# Nineteen Mutants Against a Luciferase-like Monooxygenase: What the Interface Asks For

The target is a luciferase-like monooxygenase from Streptosporangium.

Target sequence: MAEVRIGYLLPTRDQVVRGDDDLSRLIEQARHAEALGFDSVWAGDSPLTRPRADPLLLLSAVAVADPRLTLGTAMLLPTLRHPILVAHQLATLDRLTGGRLIVGMGAGFPTAGTEAQFDAIGVPFRSRFSRLEESIEAMRRLWNGKDVSFTGRHFDFRGVTLAPAPTRPEGPPI

Starting minibinder sequence: DDFEFLDEKNYDKFEKILKKLRKLKIPGIVIIESSDDDISLDIYYDDNTTFTFKDFEDFLKKF

Modelled complex:
């Protein structure tokens, strides 16, 4: 039986609540977590309600500052972004980490704040689950192919090639 | 400033938590969130089941 893996959730929301604009403190938190023996660090996603630093950008800085930690999102809301852009960002981050990325994805909790986020970006909240499923399918095709076309209920695009490719043809673990 | 959730001042507290967690052999990932008042744990088992505990004391009662 494998040993338990212990992660530390970076306090991105608490930093904003405290009015602390110095994001380098979050990088210091990751270094403290490694020094204590945490196996991984994680960042949450909520750009518009209970807002916090973007998880992918923050984890990119952590990846450079700490070459040993496993990095993850807990949880990324990919439906707040176009799947081409998310797939591109995740492949880039996966390469920056050398394959140390784990992507926790969610559709969003059914709260008024989450609905407001979807409203602000013009995405119907009711479709969040079908959009999430379709987004994952599109991203997996984009990671594992060239000149990718996709026609679905929510997304329709033609002839997309992403670079860099992820470290694995199936992309980072989800 | 004492608002850093991990620093040298509280390493002893977190070291004790980590030692207890490593003894439990949980098959998955335990993500720890620290706040001013408490810690919470999200457990993501390898079989994709999840649990959340709002404080460490409640977690210890289950394990």
């Amino acid at each position: 039986m494998a040993e338990v893996r212990i992660g530390y959730l970076l306090p991105t929301r608490d930093q904003v609540v405290r009015g602390d604009d110095d994001l380098s403190r979050l990088i210091e938190q990751a270094r403290h977590a490694e020094a204590l023996g945490f196996d991984s660090v994680w960042a949450g996603d909520s750009p518009l309600t209970r807002p916090r630093a973007d998880p992918l950008l923050l984890l990119s800085a952590v990846a450079v500052a700490d070459p040993r930690l496993t990095l993850g999102t807990a949880m990324l809301l990919p439906t707040l972004r176009h799947p081409i852009l998310v797939a591109h960002q995740l492949a880039t981050l996966d390469r920056l980490t050398g394959g140390r990325l784990i992507v926790g994805m969610g559709a969003g909790f059914p709260t008024a704040g989450t609905e407001a986020q979807f409203d602000a970006i013009g995405v119907p909240f009711r479709s969040r689950f079908s959009r999430l499923e379709e987004s994952i399918e599109a991203m997996r095709r984009l990671w594992n192919g060239k000149d990718v076309s996709f026609t679905g209920r929510h997304f329709d695009f033609r002839g997309v090639t992403l670079a860099p490719a992820p470290t694995r043809p199936e992309g980072p673990p989800i | 400033d004492d608002f850093e959730f991990l620093d040298e001042k509280n390493y002893d507290k977190f070291e004790k938590i980590l030692k207890k967690l490593r003894k439990l052999k949980i098959p998955g990932i335990v993500i720890i969130e620290s706040s001013d008042d408490d810690i919470s744990l999200d457990i993501y088992y390898d079989d994709n089941t999840t649990f959340t505990f709002k404080d460490f004391e409640d977690f210890l009662k289950k394990f």

Nothing here has been tested at the bench: the structures, and every effect on binding, are a model's predictions.

Mutant 1. The substitutions are glutamate 8 to aspartate and arginine 22 to lysine, both on the binder's first helix. Predicted affinity stays about level, so the current lead is still the starting design. Position 8 has no lasting contact with the target before or after. Arg22 is busier: it lies against the target's Ile6, its side chain hydrogen-bonds to the backbone of Gly37, and it forms a salt bridge with Asp39. Lys22 keeps only the Ile6 contact. Nearby, Glu15 and Phe14 of the binder let go of Leu36, and Phe14 moves to Tyr8. Lysine keeps the positive charge, which may be part of why the polar losses cost so little in the model.

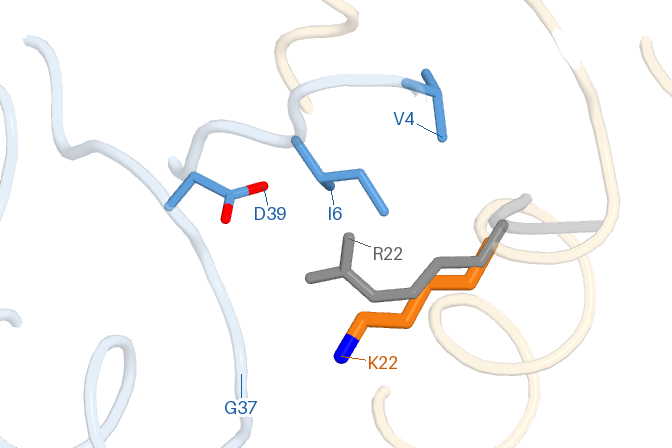
Close-up of arginine 22 to lysine, with the old side chain gray, the new one orange, and the target's Val4, Ile6, Gly37 and Asp39 blue. Here and below, any dashes link polar atoms that lie close in one sampled model; a bond that most other predictions lack is treated as absent in the text.

Mutant 2. Two neighbors on the first strand change: isoleucine 29 to alanine and isoleucine 31 to tyrosine. Predicted affinity decreases, and the lead stays as it was. In the lead, Ile29 sits against the target's Arg5 and Trp42, while Ile31 covers Leu9 and Trp42. For the mutant, the model settles on no reliable placement, so the new contacts can't be read. One inference is that alanine is too small to cover what isoleucine 29 covered, though the pair doesn't tell us which substitution does the harm.

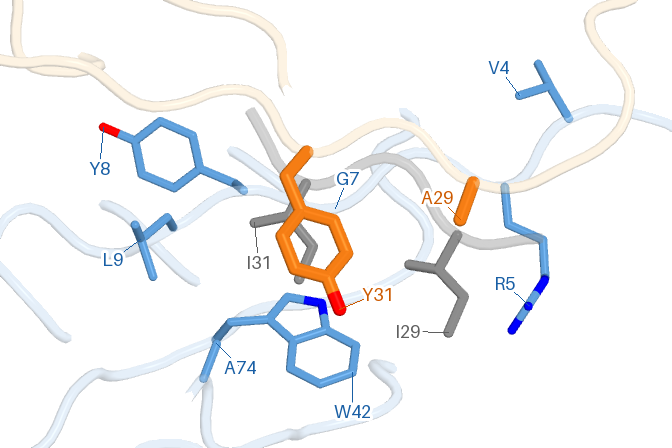
Close-up of isoleucine 31 to tyrosine and isoleucine 29 to alanine, with the target's Val4, Arg5, Gly7, Tyr8, Leu9, Trp42 and Ala74.

Mutant 3. Now the loop at the start of the binder: phenylalanine 3 to leucine and phenylalanine 5 to tyrosine. Predicted affinity is about unchanged, and the lead stands. Phe3 rests on the target's Arg18, and Leu3 makes only a marginal contact there. Phe5 touches Pro11, Asp14 and Arg18. Tyr5 keeps Pro11 and Arg18, gives up Asp14, and reaches Arg25 and Gln29. Tyrosine keeps the aromatic ring and adds a polar hydroxyl, which probably helps it live among these polar neighbors.

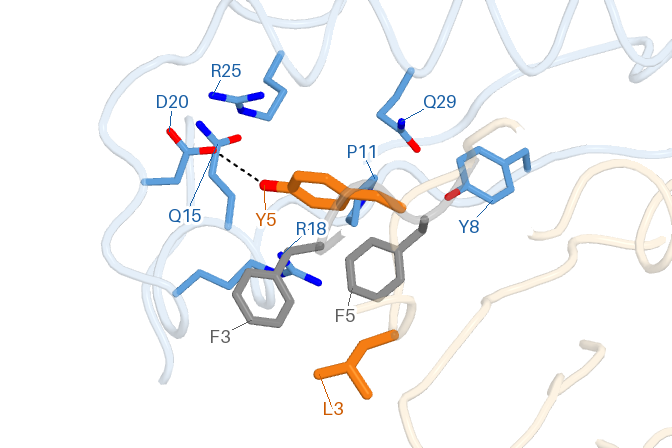
Close-up of phenylalanine 5 to tyrosine and phenylalanine 3 to leucine, with the target's Tyr8, Pro11, Gln15, Arg18, Asp20, Arg25 and Gln29.

Mutant 4. Here we have phenylalanine 3 to tyrosine, in the same loop, and lysine 23 to alanine, on the first helix. Again there is no real shift in predicted affinity, and the current lead is kept. Tyr3 stays on the target's Arg18, just as Phe3 did. Position 23 has no lasting contact with either side chain. The likely reading is simple: an aromatic ring is still there to lie against Arg18, and Lys23 has no partner to lose.

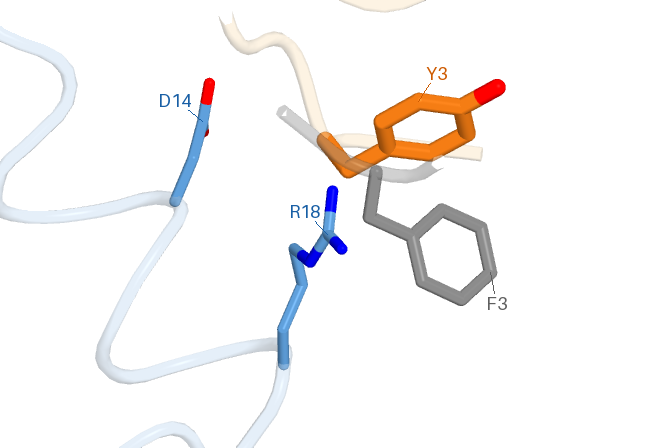
Close-up of phenylalanine 3 to tyrosine, the old binder laid onto the new pose, with the target's Asp14 and Arg18.

Mutant 5. The substitutions are glutamate 15 to methionine, on the first helix, and serine 35 to threonine, at the end of the first strand. Predicted affinity decreases, and the lead is unchanged. Glu15 lies against the target's Leu36, and Ser35 has only a slight contact with Asp14. The mutant's placement is not reliable enough to describe. On chemistry alone, methionine ought to suit a leucine, so the contacts don't explain this result.

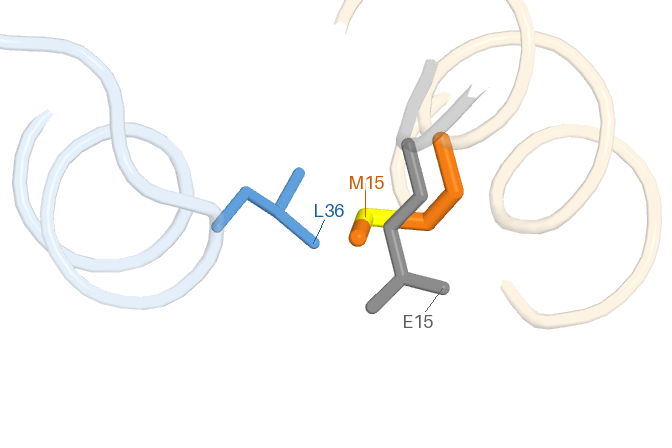
Close-up of glutamate 15 to methionine, with the target's Leu36.

Mutant 6. We turn to leucine 6 to isoleucine, in the opening loop, and leucine 18 to phenylalanine, on the first helix. Predicted affinity decreases, and the lead remains. Leu6 is central in the lead: its side chain meets the target's Tyr8, His32, Ala33 and Leu36, and its backbone hydrogen-bonds to Gln29. Leu18 touches Ile6, Leu36 and Phe38. No trustworthy pose comes back for the mutant. Phenylalanine is larger than leucine and may crowd position 18, but isoleucine 6 could equally be at fault.

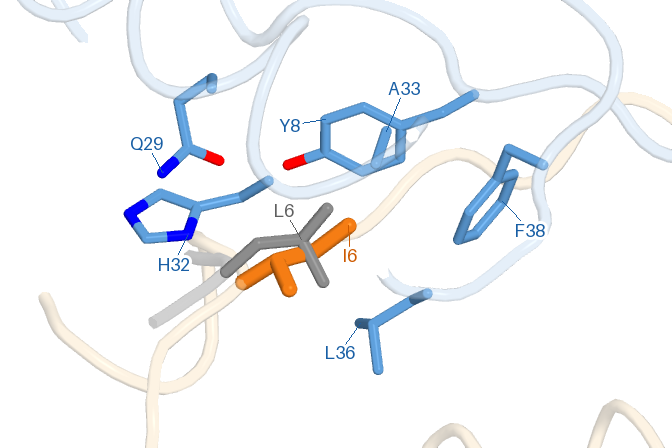
Close-up of leucine 6 to isoleucine, with the target's Tyr8, Gln29, His32, Ala33, Leu36 and Phe38.

Mutant 7. Position 6 comes up again, with leucine 6 to valine, alongside glutamate 33 to leucine on the first strand. This time predicted affinity decreases sharply, and the lead holds. Leu6 has the contacts we have just seen, and Glu33 lies against the target's Leu9. The model can't place the mutant with confidence. Valine is smaller than leucine and would probably fill less of the space between Tyr8, His32, Ala33 and Leu36, but the share owed to leucine 33 is unknown.

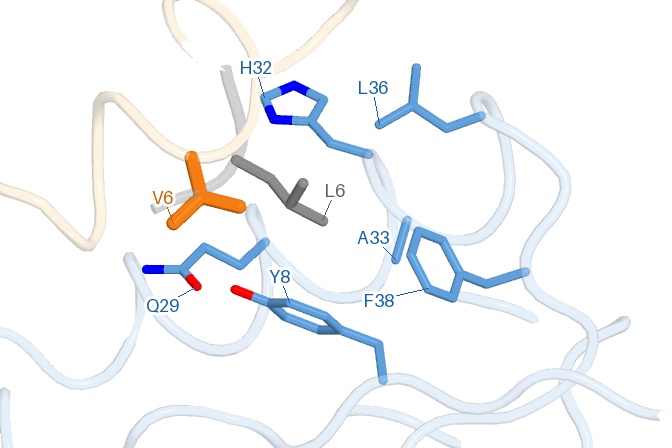
Close-up of leucine 6 to valine, with the target's Tyr8, Gln29, His32, Ala33, Leu36 and Phe38.

Mutant 8. Two helix positions change: tyrosine 11 to tryptophan and glutamate 15 to aspartate. Predicted affinity barely moves, so the lead carries on. Tyr11 touches the target's His32, Ala35 and Leu36 and hydrogen-bonds to His32. Trp11 keeps all three contacts but loses that hydrogen bond. Asp15, one carbon shorter than glutamate, only grazes Leu36. The Leu6 backbone now bonds to His32, while Gly28 loses its backbone pairing with Arg5. A large aromatic ring at position 11 may be enough to hold this patch.

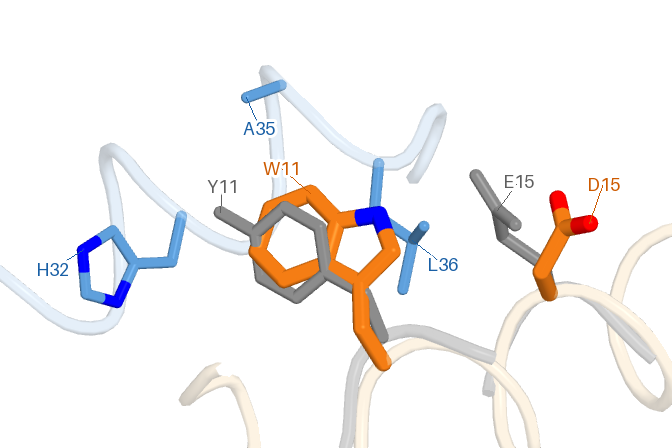
Close-up of tyrosine 11 to tryptophan and glutamate 15 to aspartate, with the target's His32, Ala35 and Leu36.

Mutant 9. On the first strand, isoleucine 32 goes to valine and glutamate 33 to leucine. Predicted affinity decreases, and the lead is not replaced. Ile32 sits against the target's Ile6 and Phe38, while its backbone pairs with Gly7 and Leu9. Glu33 rests on Leu9. The mutant's pose is too uncertain to compare. Valine is one carbon smaller, so it may cover Ile6 and Phe38 less fully, but leucine 33 is a second suspect.

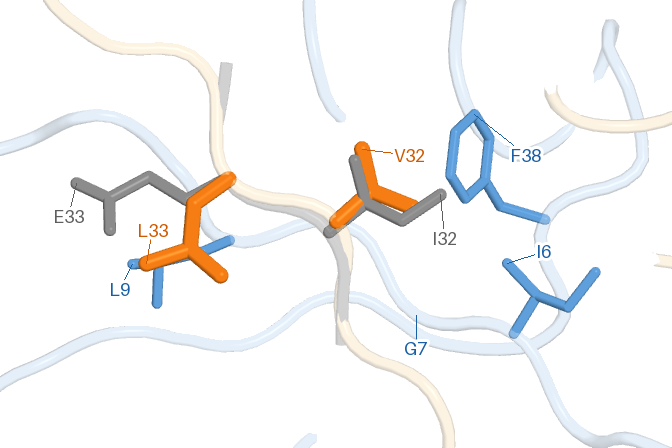
Close-up of isoleucine 32 to valine and glutamate 33 to leucine, with the target's Ile6, Gly7, Leu9 and Phe38.

Mutant 10. The substitutions are leucine 21 to isoleucine, on the first helix, and isoleucine 31 to methionine, on the first strand. Predicted affinity increases by a large margin, and this mutant becomes the current lead. Leu21 touches only the target's Ile6; Ile21 touches Val4 as well. Ile31 covers Leu9 and Trp42, and Met31 adds Gly7 and Tyr8. Leu6 also gains Phe38. Methionine's long, flexible side chain probably lets it spread over more of this surface. Both substitutions widen their contacts, so the credit can't be divided.

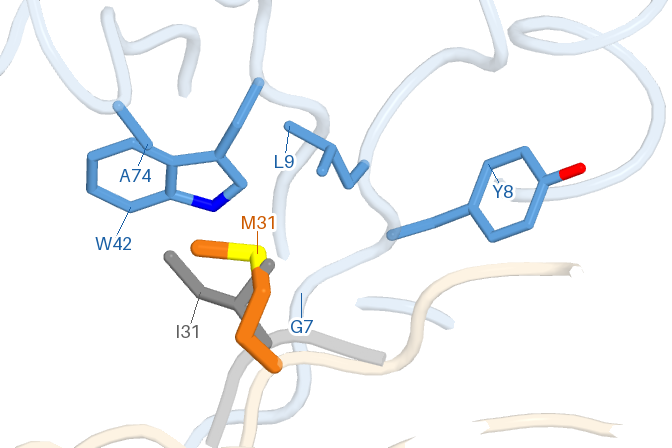
Close-up of isoleucine 31 to methionine, with the target's Gly7, Tyr8, Leu9, Trp42 and Ala74.

Mutant 11. On the new lead, phenylalanine 3 goes to tryptophan and arginine 22 to lysine. Predicted affinity decreases, and the lead of mutant 10 stays. Phe3 now touches the target's Asp14 and Arg18; Trp3 keeps Arg18, drops Asp14 and reaches Arg25. Lys22 keeps Val4 and Ile6 but loses the Gly37 hydrogen bond and the Asp39 salt bridge. Gly28 also loses its backbone pairing with Arg5. Tryptophan's extra bulk may unsettle the loop. Lysine 22 came out level in mutant 1, but that was beside a different partner and on an earlier lead.

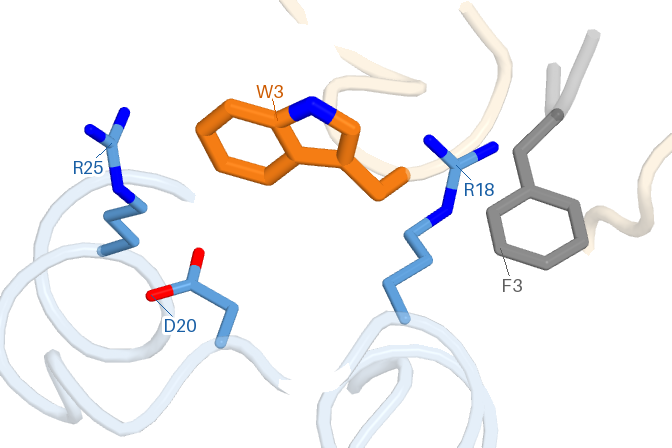
Close-up of phenylalanine 3 to tryptophan, the old binder laid onto the new pose, with the target's Arg18, Asp20 and Arg25.

Mutant 12. Next come lysine 9 to glutamate, on the helix, and isoleucine 32 to valine, on the strand. Predicted affinity decreases; the lead is retained. Position 9 has no lasting contact either way, though its charge is reversed. Val32 keeps its backbone pairing with the target's Gly7 and Leu9 and still touches Phe38, but it loses Ile6. Leu6 shifts too, giving up Phe38 and trading its backbone bond to Gln29 for one to Tyr8. The smaller valine plausibly leaves Ile6 less covered.

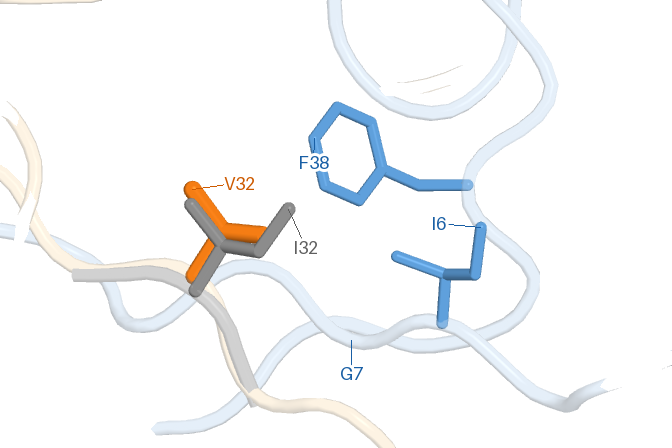
Close-up of isoleucine 32 to valine, with the target's Ile6, Gly7 and Phe38.

Mutant 13. Isoleucine 26 to valine and glycine 28 to asparagine fall where the loop runs into the first strand. Predicted affinity decreases heavily, and the lead is untouched. Ile26 lies against the target's Val4, and Gly28 pairs backbone to backbone with Arg5. The mutant has no dependable pose. Asparagine puts a side chain where glycine has none, which may disturb that close pairing, but the pair doesn't separate this from the loss of bulk at position 26.

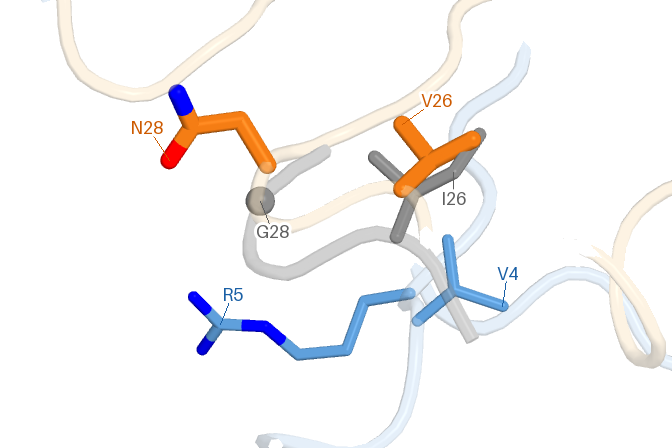
Close-up of glycine 28 to asparagine and isoleucine 26 to valine, with the target's Val4 and Arg5.

Mutant 14. Leucine 6 goes to asparagine and isoleucine 32 to valine. There is a large decrease in predicted affinity, and the lead survives. Leu6 meets the target's Tyr8, His32, Ala33, Leu36 and Phe38, with a backbone bond to Gln29; Asn6 holds none of these. Val32 again keeps its backbone pairing and Phe38 but loses Ile6. New contacts appear elsewhere, including a salt bridge from the binder's Asp2 to Arg18, yet they don't rescue the prediction. A polar asparagine is probably a poor replacement for a greasy leucine here.

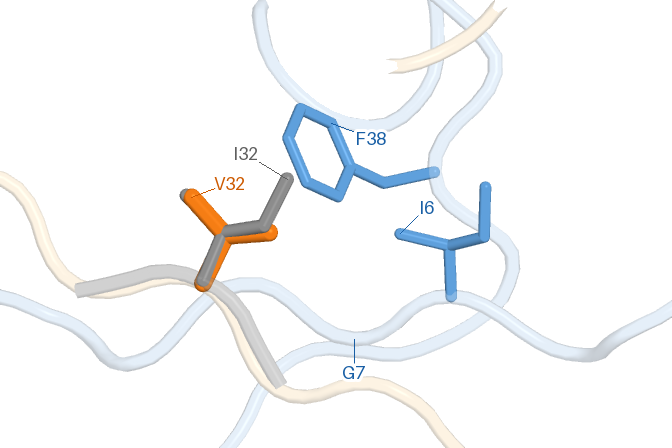
Close-up of isoleucine 32 to valine, with the target's Ile6, Gly7 and Phe38.

Mutant 15. The substitutions are leucine 18 to alanine, on the helix, and isoleucine 29 to leucine, on the strand. Predicted affinity increases, and this mutant is the new lead. Leu18 touches the target's Ile6, Leu36 and Phe38, and Ala18 only brushes Ile6 and Phe38. Leu29 keeps Arg5 and Trp42 and adds Ile6. The Leu6 backbone swaps Gln29 for Tyr8 and His32, while Tyr11 loses its hydrogen bond to His32. Perhaps the smaller alanine makes room for the neighbors to settle, but the two substitutions aren't tested apart.

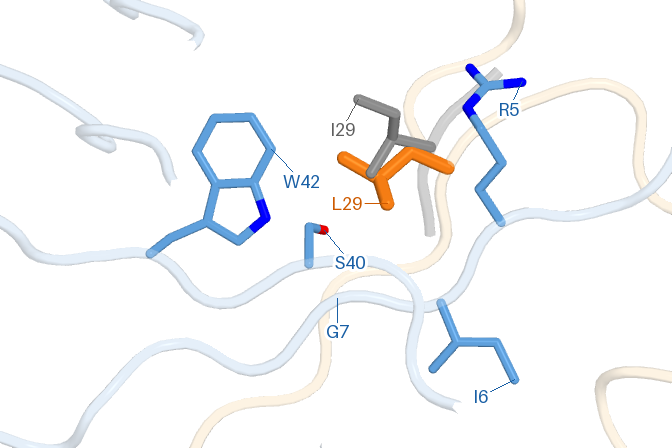
Close-up of isoleucine 29 to leucine, with the target's Arg5, Ile6, Gly7, Ser40 and Trp42.

Mutant 16. Phenylalanine 3 to tryptophan returns, now with proline 27 to lysine in the loop before the first strand. Predicted affinity decreases greatly, and mutant 15 remains the lead. Phe3 touches the target's Asp14, Val17 and Arg18; Trp3 keeps only Arg18. Pro27 has a faint contact with Ala2, and Lys27 has none that lasts. Phe5 loses Gln29, and Leu6 loses Phe38 and its backbone bond to His32. The bulkier tryptophan may fit this site less well than phenylalanine.

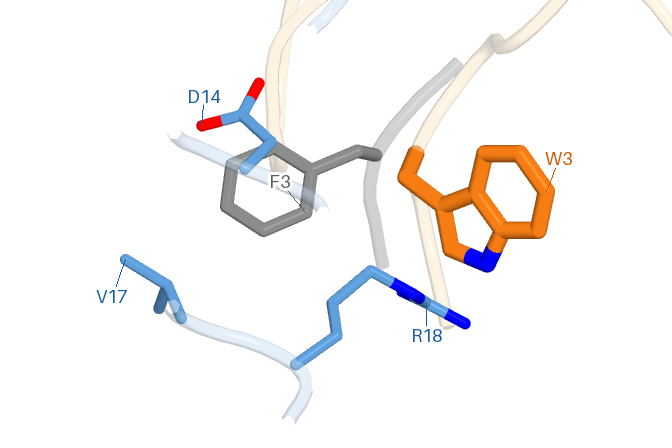
Close-up of phenylalanine 3 to tryptophan, with the target's Asp14, Val17 and Arg18.

Mutant 17. Phenylalanine 5 becomes asparagine, in the loop, and tyrosine 11 becomes leucine, on the helix. Predicted affinity decreases a great deal, and the lead is kept. Phe5 touches the target's Pro11, Asp14, Arg18 and Gln29; Asn5 loses all four and has just a light touch on Tyr8. Leu11 still meets His32 and Leu36, as Tyr11 did. The contact loss is therefore concentrated at position 5, where a small polar side chain probably can't replace a broad aromatic ring. Even so, leucine 11 may contribute.

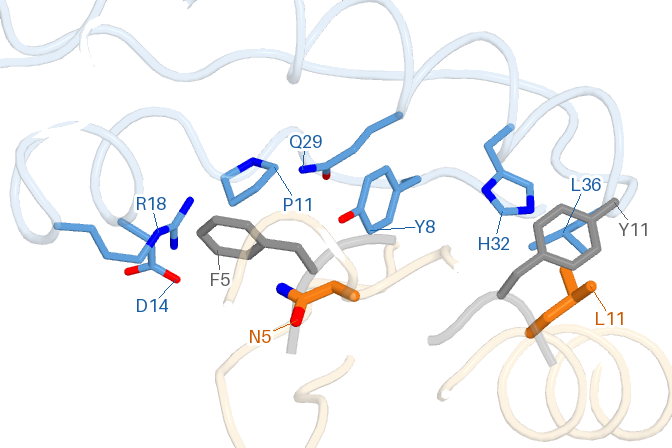
Close-up of phenylalanine 5 to asparagine and tyrosine 11 to leucine, with the target's Tyr8, Pro11, Asp14, Arg18, Gln29, His32 and Leu36.

Mutant 18. The pair is glutamate 15 to aspartate, on the helix, and valine 30 to tyrosine, on the strand. Predicted affinity decreases strongly, and the lead stays put. Asp15 still touches the target's Leu36. Tyr30 keeps valine's contact with Val4 and its backbone pairing with Arg5 and Gly7. The losses are next door: Ile21 and Ile26 both come off Val4, and Leu29 comes off Ile6. Tyrosine is much larger than valine and may be displacing these neighbors.

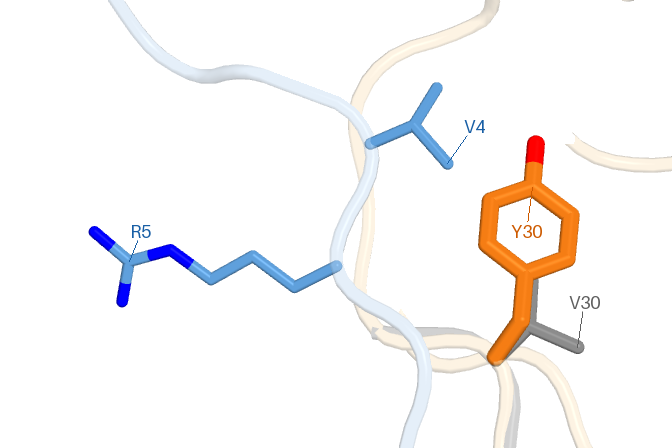
Close-up of valine 30 to tyrosine, with the target's Val4 and Arg5.

Mutant 19. The substitutions are isoleucine 21 to methionine, on the helix, and glycine 28 to isoleucine, on the strand. Predicted affinity decreases by a wide margin, and the lead does not change. Ile21 touches the target's Val4 and Ile6, and Gly28 pairs by backbone with Arg5. The mutant can't be placed with confidence. A bulky isoleucine may interfere where glycine sits close to the target's strand, though methionine 21 can't be cleared.

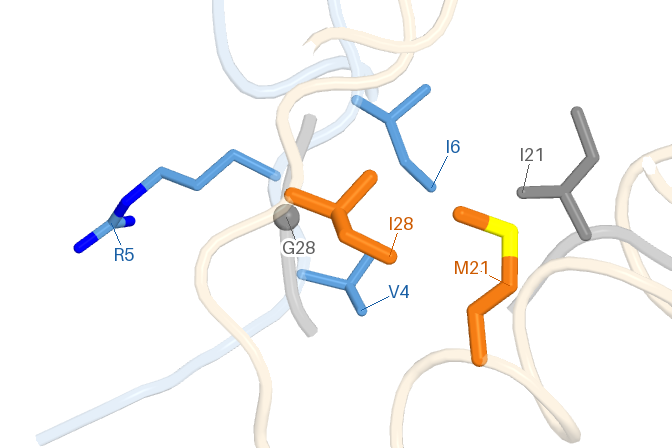
Close-up of glycine 28 to isoleucine and isoleucine 21 to methionine, with the target's Val4, Arg5 and Ile6.

So the best design overall is mutant 15. It carries alanine 18, isoleucine 21, leucine 29 and methionine 31, and its predicted affinity is far above that of the starting design.

Final minibinder sequence: DDFEFLDEKNYDKFEKIAKKIRKLKIPGLVMIESSDDDISLDIYYDDNTTFTFKDFEDFLKKF

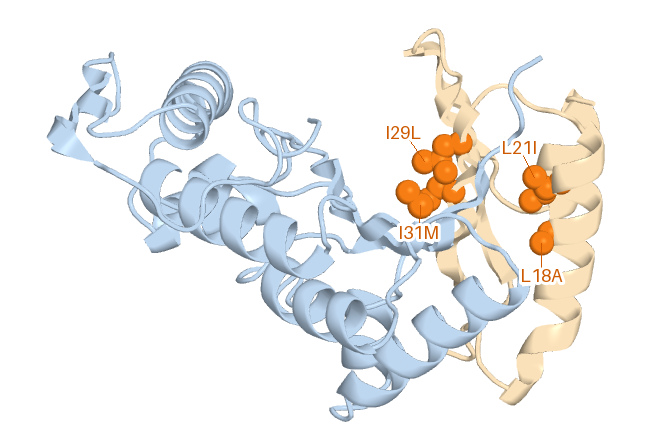
The whole final complex, with the target pale blue, the binder pale orange, and the side chains that differ from the start shown as orange spheres.

What does this target want from a binder? The predictions favor a strand that pairs along the target's Arg5, Gly7 and Leu9, with greasy side chains beside it. Position 29 does best with leucine, 31 with methionine and 32 with isoleucine; valine at 32 appears only in mutants that lose ground, always with a partner. Valine suits position 30, and glycine suits 28, where both larger residues tried belong to heavily losing pairs.

In the opening loop, the predictions favor leucine at position 6, facing Tyr8, His32, Ala33 and Phe38. Isoleucine, valine and asparagine all come with losses there. Position 5 wants an aromatic ring: tyrosine holds level, while asparagine sits in a heavy loss. Position 3 accepts phenylalanine or tyrosine, and even leucine in one pair, but tryptophan loses both times.

On the helix, an aromatic residue at 11 covers His32 and Leu36, isoleucine at 21 covers Val4 and Ile6, and alanine at 18 belongs to the best design. Arginine at 22 is a sensible choice, since lysine is level once and worse once.

What to avoid, then, is polar or undersized residues in the greasy contacts, and added bulk at positions 28 and 30. Because the substitutions always came in pairs, treat each of these as a lean in the predictions, not a proven rule.